Target, human calcium homeostasis endoplasmic reticulum protein (CHERP): ETQLDMNEFDNLLQPIIDTCTKDAISAGKNWMFSNAKSPPHCELMAGHLRNRITADGAHFELRLHLIYLINDVLHHCQRKQARELLAALQKVVVPIYCTSFLAVEEDKQQKIARLLQLWEKNGYFDDSIIQQLQSPALGLG

Starting antibody Fv (each chain numbered sequentially, with H: and L: marking heavy and light residues and target residues unprefixed): VH: EVQLVQSGAEVKKPGESLRISCKGSGYTFTSYHIHWVRQAPGQGLEWMGAINPSGGTTGYNQKFKGRVTISADKSISTAYLQWSSLKASDTAMYYCARDFWHGLEEYFDYWGQGTLVTVSS VL: AIQLTQSPSSLSASVGDRVTITCSATESVHFLYWYLQKPGQSPQLLIYYASNRATGVPDRFSGSGSGTDFTLKISRVEAEDVGVYYCQQWFDYPLTFGQGTKVEIK

Predicted complex (target, then binder):
């Protein structure tokens, strides 16, 4: 009923994880928009990204690079009128950000915190979500 | 030090061909896209297109697609802008610019000095 | 293509004046840039992402705005600030620039 080719998704994610080029991000984003057919489809994609990023043992580059993909998707959601994909990402962004932020030391935390600054400026999330992102230990609570 | 050095000014007649160049130095050439921007006399800036020198993939502003060819020779760290048949309306200053991208931030961080192309009878 | 309209098209200022330039987009953009092209020179980046100063840009330059409306301000203009100022969007291709604002210093 709700079906996505998760092998195809992972094949697109791997170059993002490994090298994080602009072209790799674009390919992953385009796949996600092409498959944003219904709320359940969007939730499967968002949930898959959450699972990959928050997995025990996920290394920092995997987490950061997939968050960069999420950032690019958020950036384009308003233009593509992909409100269902935006809503799905809003449901998972707190565990994604907070797990990644808390897993690392200050210099890497600053890379992740730059994302929060951009997300606040661009208005992707309401105040409740932003407050949780600003207090990562509370956000996971 | 990062530099983009462009070829010298050109004076041409309509119908002639031309290739101008943009040589990058002080950085890994294949790691950054190169864009071309034109400025007709007394006019503003207009984006023409870009190339990823690593694989040669190009993107064009539709206005210029079919009118110019963007290419690169990564062995000599050089990007090119080429016309097969110039028109008087191609008279402009042409700039190359380096596309800095680092996961989250993107901007043109270095520009060439410009190549003035004059096409007149 | 996303069109950018700058205001004013030109202005004349005295050293020490406050200068304000606006840029309006036909669609919401999140990545808005400001450049200065001094006479006879290549464009140089002043502001990226609406409000971040590029390296080496004096703090008298500031940018603000979001959505469709953006502003560049020069708090105390100097003689060296003469030239044409352009806004530019990188939200969607083709990349587009505003028509320019010519600033003369007397």
């Amino acid at each position: 009923e709700t079906q996505l080719d998760m092998n195809e998704f992972d094949n697109l994610l791997q170059p993002i994880i490994d090298t994080c080029t602009k072209d790799a991000i674009s390919a992953g984003k385009n796949w996600m928009f092409s498959n944003a057919k219904s709320p359940p489809h969007c939730e499967l994609m968002a949930g898959h990204l959450r699972n990959r990023i928050t997995a025990d043992g996920a290394h920092f580059e995997l987490r950061l690079h997939l968050i960069y993909l999420i950032n690019d998707v958020l950036h384009h959601c308003q233009r593509k009128q992909a409100r269902e994909l935006l809503a799905a990402l809003q449901k998972v962004v707190v565990p994604i950000y907070c797990t990644s932020f808390l897993a690392v030391e200050e210099d890497k935390q600053q890379k992740i915190a730059r994302l929060l600054q951009l997300w606040e400026k661009n208005g992707y999330f309401d105040d409740s979500i932003i407050q949780q992102l600003q207090s990562p230990a509370l956000g996971l609570g | 030090e990062v530099q983009l050095v462009q070829s010298g000014a050109e004076v041409k007649k309509p119908g002639e061909s031309l290739r101008i160049s943009c040589k990058g130095s002080g950085y890994t050439f294949t790691s950054y896209h190169i864009h071309w921007v034109r400025q007709a006399p007394g006019q503003g800036l207009e984006w023409m297109g870009a190339i990823n020198p690593s694989g040669g993939t190009t993107g064009y502003n539709q206005k210029f697609k079919g009118r110019v060819t963007i290419s690169a020779d990564k062995s000599i760290s050089t990007a090119y802008l080429q016309w097969s048949s110039l028109k008087a309306s191609d008279t402009a200053m042409y700039y190359c610019a380096r596309d800095f991208w680092h996961g989250l931030e993107e901007y043109f961080d270095y520009w060439g000095q410009g190549t003035l192309v004059t096409v007149s009878s | 293509a996303i069109q950018l309209t700058q205001s004013p098209s030109s202005l004349s200022a005295s050293v020490g004046d406050r200068v304000t330039i606006t840029c309006s987009a036909t669609e919401s953009v999140h990545f808005l840039y400001w450049y200065l092209q001094k006479p006879g020179q290549s464009p140089q980046l002043l502001i990226y992402y609406a409000s971040n100063r590029a390296t080496g840009v004096p703090d008298r330059f500031s940018g603000s705005g979001s959505g469709t409306d953006f502003t560049l301000k020069i708090s105390r203009v100097e003689a060296e600030d003469v030239g044409v100022y352009y806004c530019q969007q990188w939200f969607d291709y083709p990349l587009t620039f505003g028509q320019g604002t010519k600033v003369e210093i007397k």

All structures and outcomes here were computed, and none was confirmed by experiment.

The first trial, L:W90→Q, replaced a CDR-L3 tryptophan that only grazed the target's K22. Once this substitution was made, the binder was predicted to grip far more loosely than the parent sequence, meaning the best design so far. No reliable pose emerged, and the tryptophan stayed. Its slight contact did not explain the loss, though the ring may have supported the surrounding loops.

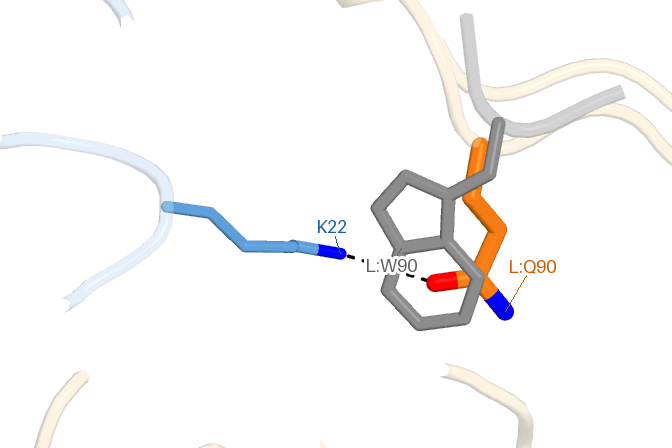
L:W90→Q near K22, with the old binder laid onto the new pose (old side chain gray, new one orange, target residues blue). These views use one predicted model apiece and draw its polar contacts as dashes; the text counts only contacts that most of the models share.

H:L104→D changed a CDR-H3 leucine that rested against Y68, R114, L115 and L118. The variant's predicted affinity rose above that of the parent sequence, which it replaced. The aspartate still lay against Y68 and R114 and added a salt bridge to the arginine. Pairing with that positive charge was apparently worth more than the leucine's hydrophobic contacts.

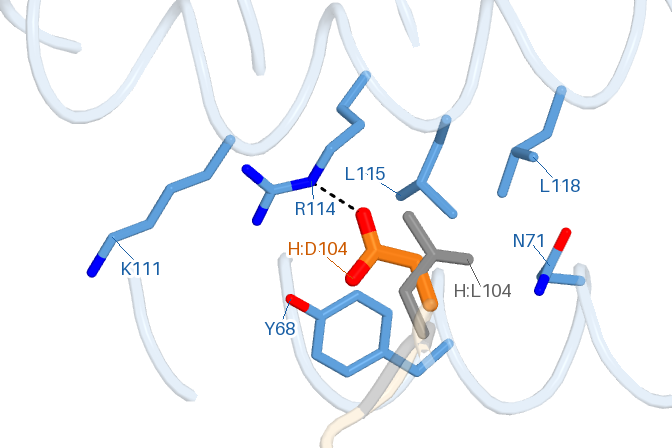
H:L104→D among the target's Y68, R114, L115 and L118.

H:D104→W then exchanged that aspartate, with its bridge to R114, for a large aromatic ring. The model estimated that this greatly diminished binding, and it could not place the binder with confidence. Lost charge and added bulk could both have contributed. The aspartate was retained.

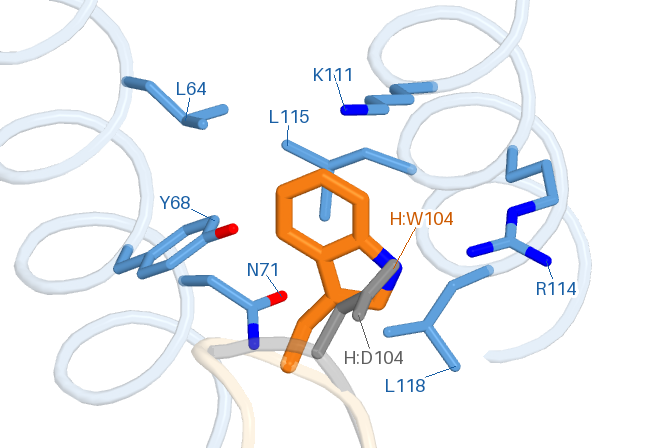
H:D104→W with nearby target residues including Y68, N71, R114 and L118.

L:F31→Y/L:F91→H altered two phenylalanines that lay against H75, the second also touching R79. The prediction was enhanced binding, and both substitutions were carried forward. L:Y31 reached L118 as well as H75, while L:H91 kept the old contacts and added a backbone hydrogen bond to H75. Nearby, L:H30 traded its hydrogen bond to N122 for bonds to H75 and Y124. More polar rings seemed to suit this partly polar surface, although neither substitution could be credited alone.

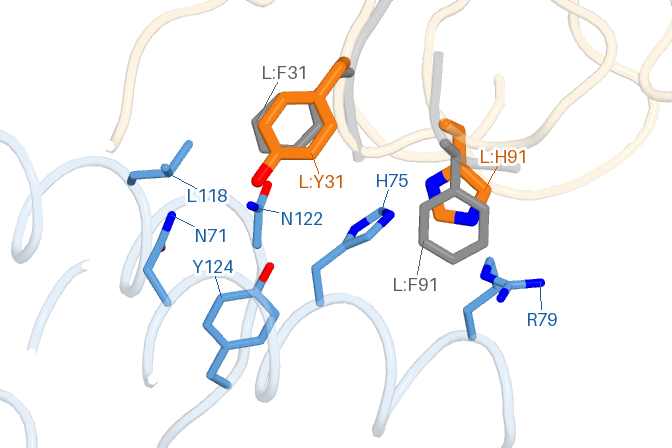
L:F31→Y/L:F91→H beside the target's H75, R79, L118, N122 and Y124.

H:W101→Y shrank a CDR-H3 ring that covered C20, T21, K22 and I25. With tyrosine in place, the binder was expected to hold the target more loosely than the parent sequence did, so tryptophan remained. The tyrosine no longer reached C20, and packing elsewhere shifted, with losses at Q78, L115 and L118 and gains at K22 and K121. The broader indole probably fitted this junction of loop and helix better.

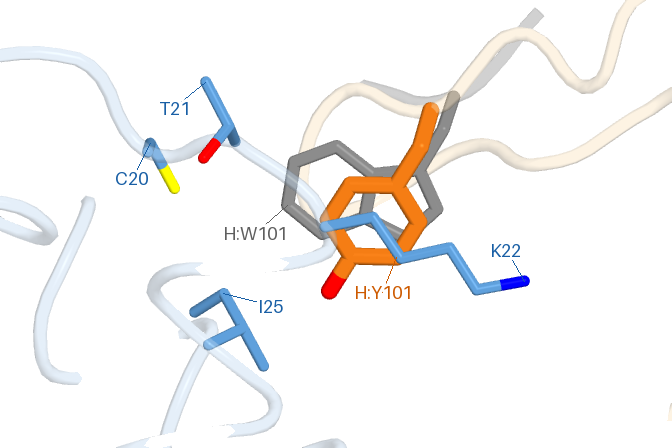
H:W101→Y against the target's C20, T21, K22 and I25.

H:H33→F/L:H30→M made two histidines nonpolar. H:H33, in CDR-H1, had hydrogen-bonded to D23, and L:H30, in CDR-L1, to H75, Q78 and Y124. The variant's computed affinity sank far below that of the parent sequence, and it was dropped. No dependable pose was found. Neither new side chain could readily replace those hydrogen bonds, a plausible cause, but their effects could not be separated.

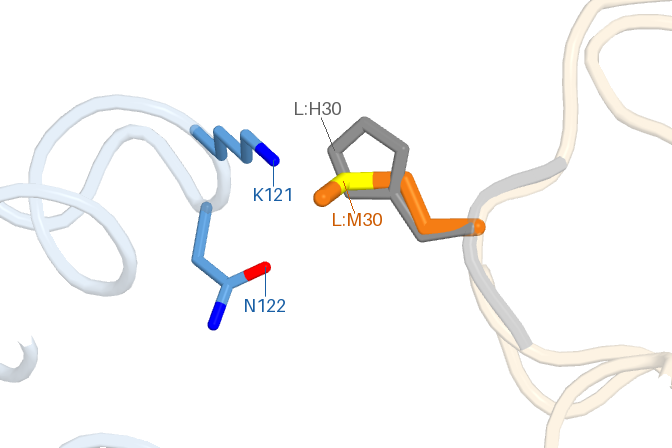
L:H30→M near the target's K121 and N122, with the old binder overlaid on the new pose.

H:H33→F/H:E105→D again removed the histidine bonded to D23, and also shortened a CDR-H3 glutamate that formed a salt bridge with R114. The model estimated that binding fell sharply, and neither substitution was kept. The binder adopted a different pose, with H:F33 against N30 and K80 and H:D105 just brushing H75 and H76. Disturbing two polar anchors together may have destabilized the original arrangement.

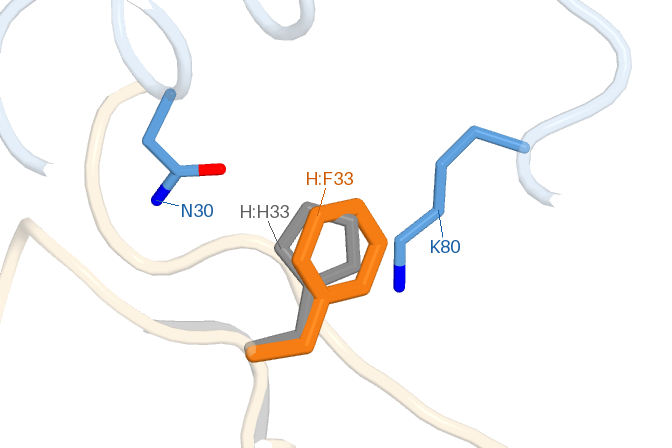
H:H33→F near the target's N30 and K80, with the old binder superimposed on the new pose.

H:H33→Y/H:H102→E replaced the same partner of D23 along with a CDR-H3 histidine that skimmed Y68. The predicted call was stronger binding, and the pair entered the parent sequence. H:Y33 preserved the hydrogen bond to D23 and packed against K22 and D23, whereas H:E102 made only glancing contact with Y68 and K111. Tyrosine offers a ring together with a hydrogen-bond donor, which phenylalanine lacks, and glutamate may have suited the nearby positive charges. Either could have supplied the gain.

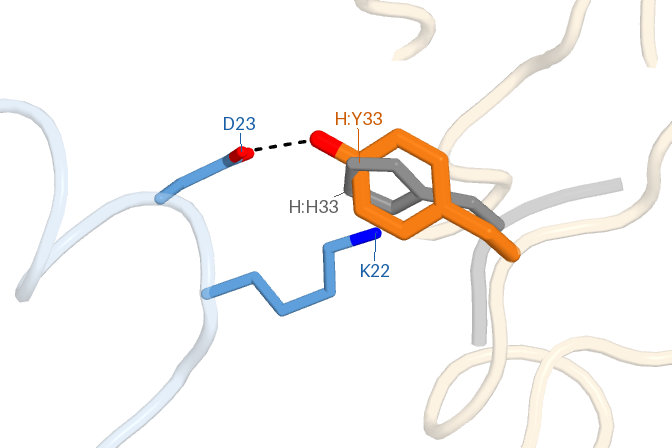
H:H33→Y beside the target's K22 and D23.

H:G103→W put a large side chain on a CDR-H3 glycine that scarcely met Y68 and N71. Once it was there, the modelled grip was much looser than that of the parent sequence, so glycine stayed. The tryptophan made hydrogen bonds to Y68 and, through backbone, N71, and spread over R114, L115 and L118. However, H:Y33 lost its bond to D23, and H:W101 lost C20 and T21. The bulk seemed to buy local contacts at the expense of established ones.

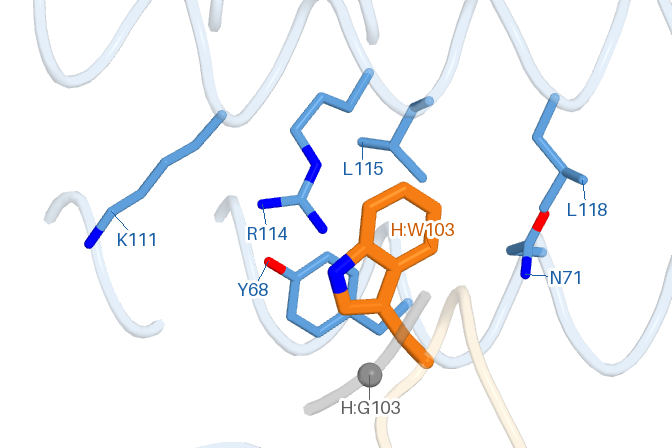
H:G103→W among the target's Y68, N71, R114, L115 and L118.

H:D99→S removed a CDR-H3 carboxylate that formed a salt bridge with K22. Predicted affinity dropped far below that of the parent sequence, and the substitution was discarded. There was no trustworthy pose to inspect, but the result suggested that this charge pair was a central anchor.

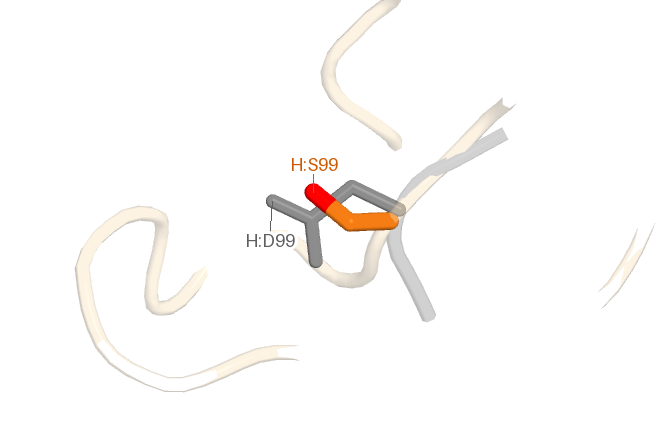
H:D99→S, with the old binder laid onto the new pose and no target residue close enough to draw.

L:H30→D placed an acid where histidine had hydrogen-bonded to H75, Q78 and Y124 and leaned on N122. The model estimated that this diminished binding, leaving the parent sequence unchanged. The aspartate contacted only H75. Although some hydrogen bonds appeared elsewhere, L:Y31 lost L118 and L:H91 lost H75. A negative charge, costly to strip of water, may have been poorly compensated in this largely neutral patch.

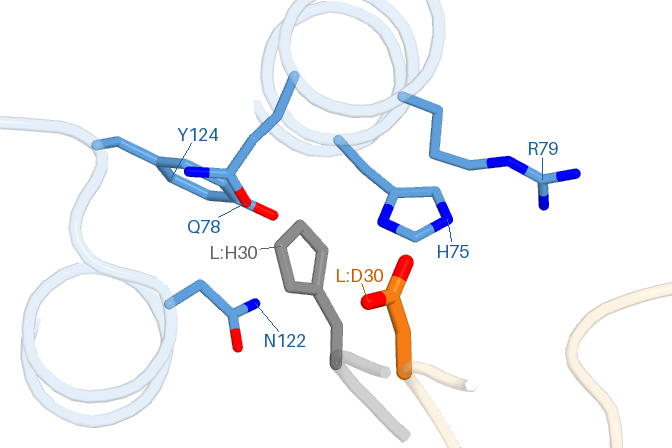
L:H30→D near the target's H75, Q78, R79, N122 and Y124.

H:E102→D kept the charge but shortened the glutamate that lightly touched Y68 and K111. The prediction was greatly reduced binding, so glutamate was retained. The model settled on no convincing pose. Such faint contacts did not account for the result, though reach toward nearby basic residues or the shape of the loop may have mattered.

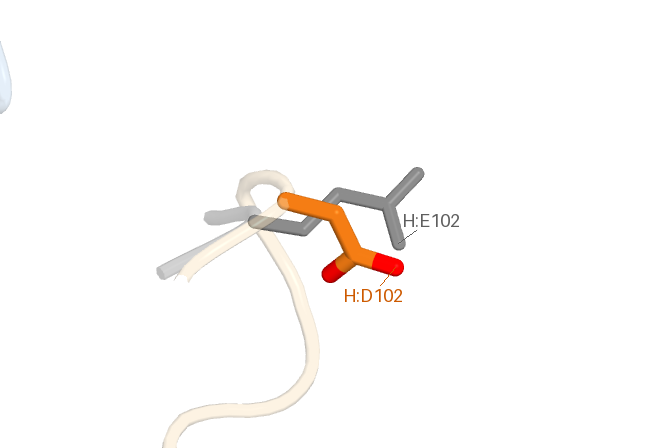
H:E102→D, with the old binder overlaid on the new pose and no target residue within drawing distance.

H:N52→D turned a CDR-H2 amide, hydrogen-bonded to D23, into an acid. With that substitution, the binder was expected to hold on far more weakly than the parent sequence, and it was set aside. The pose was uncertain. Aspartate probably both removed a hydrogen-bond donor and repelled the negatively charged D23.

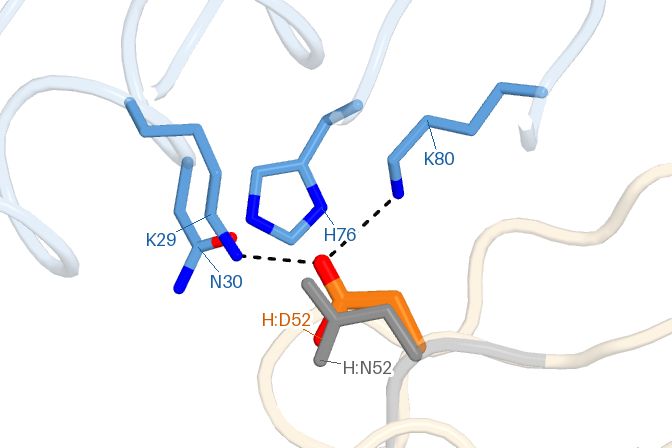
H:N52→D near the target's K29, N30, H76 and K80, with the old binder superimposed on the new pose.

L:H30→N swapped the histidine contacting H75, Q78, N122 and Y124 for a small neutral amide. The variant's computed affinity climbed above that of the parent sequence, and it was adopted. Asparagine kept only the hydrogen bond to Q78 and the packing against N122, so its contacts alone did not explain the gain. Comparison with the similarly sized aspartate suggested that a neutral hydrogen-bond donor suited this site.

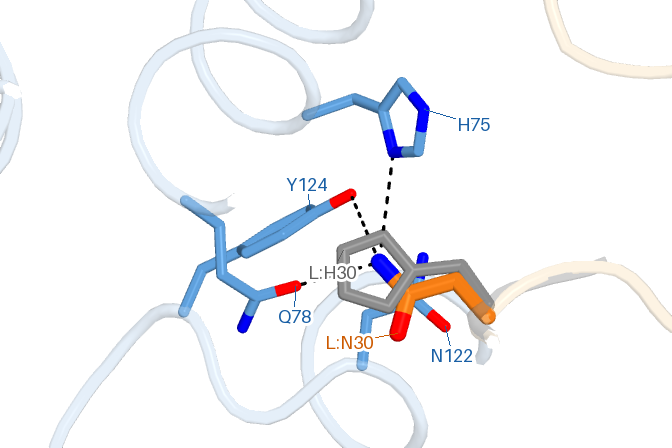
L:H30→N beside the target's H75, Q78, N122 and Y124.

L:Y31→T/L:H91→Y changed a tyrosine that touched H75 and L118 and now hydrogen-bonded to N122, plus the histidine lying against H75 and R79. The model estimated that binding weakened, and the pair was not kept. L:T31 made no lasting contact, while L:Y91 preserved the histidine's contacts and bonded to Q78. L:N30 switched its hydrogen bond from Q78 to N122, and L:Y49 lost L118. Reduced aromatic cover of L118 was a plausible cause, but neither substitution was tested alone.

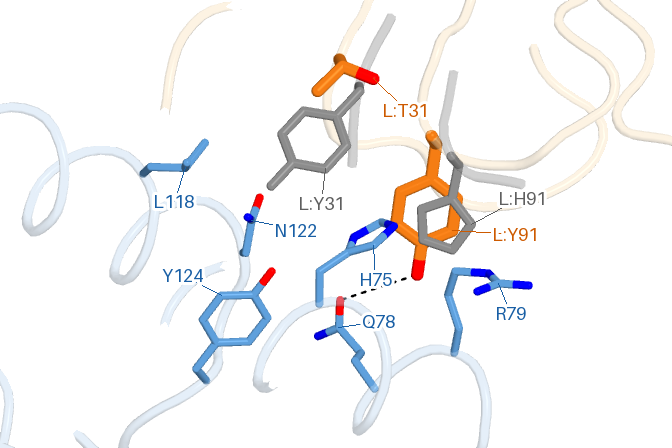
L:Y31→T/L:H91→Y near the target's H75, Q78, R79, L118 and N122.

The best design overall carried H:H33→Y/H:H102→E/H:L104→D/L:H30→N/L:F31→Y/L:F91→H. It was predicted to bind far better than the start, with a confidently modelled interface.

Its sequence: VH: EVQLVQSGAEVKKPGESLRISCKGSGYTFTSYYIHWVRQAPGQGLEWMGAINPSGGTTGYNQKFKGRVTISADKSISTAYLQWSSLKASDTAMYYCARDFWEGDEEYFDYWGQGTLVTVSS VL: AIQLTQSPSSLSASVGDRVTITCSATESVNYLYWYLQKPGQSPQLLIYYASNRATGVPDRFSGSGSGTDFTLKISRVEAEDVGVYYCQQWHDYPLTFGQGTKVEIK

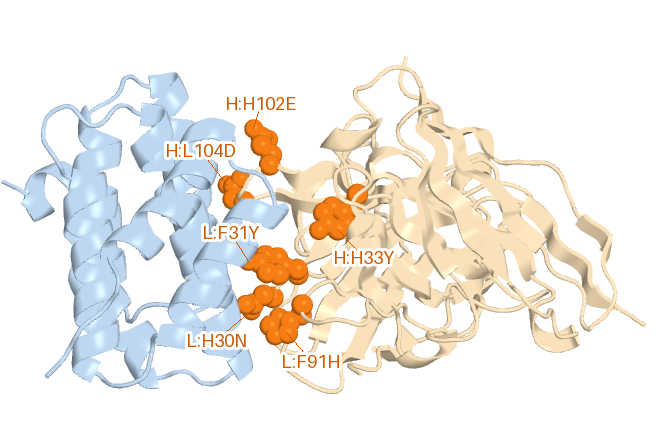
The whole final complex, with the target pale blue, the binder pale orange and side chains that differ from the start as orange spheres.

On the heavy chain, the predictions favored acids facing the target's basic residues. In the best design H:D99 and H:E106 paired with K22, while H:E102 and H:D104 paired with R114 and H:E105 packed against it. They also favored neutral hydrogen-bond donors, H:Y33 and H:N52, at D23, and the broad ring of H:W101 across C20, T21, K22 and I25. On the light chain, the preferred arrangement had a small amide, L:N30, at Q78, the rings of L:Y31 and L:Y49 on L118, L:H91 against H75, and the acid L:D92 at R79.

The predictions disfavored tryptophan's bulk at H:103 or H:104, aspartate at H:52 or L:30, loss of the charge at H:99, and smaller side chains at H:101 or H:102. They also favored keeping L:W90, despite how little of the target it touched.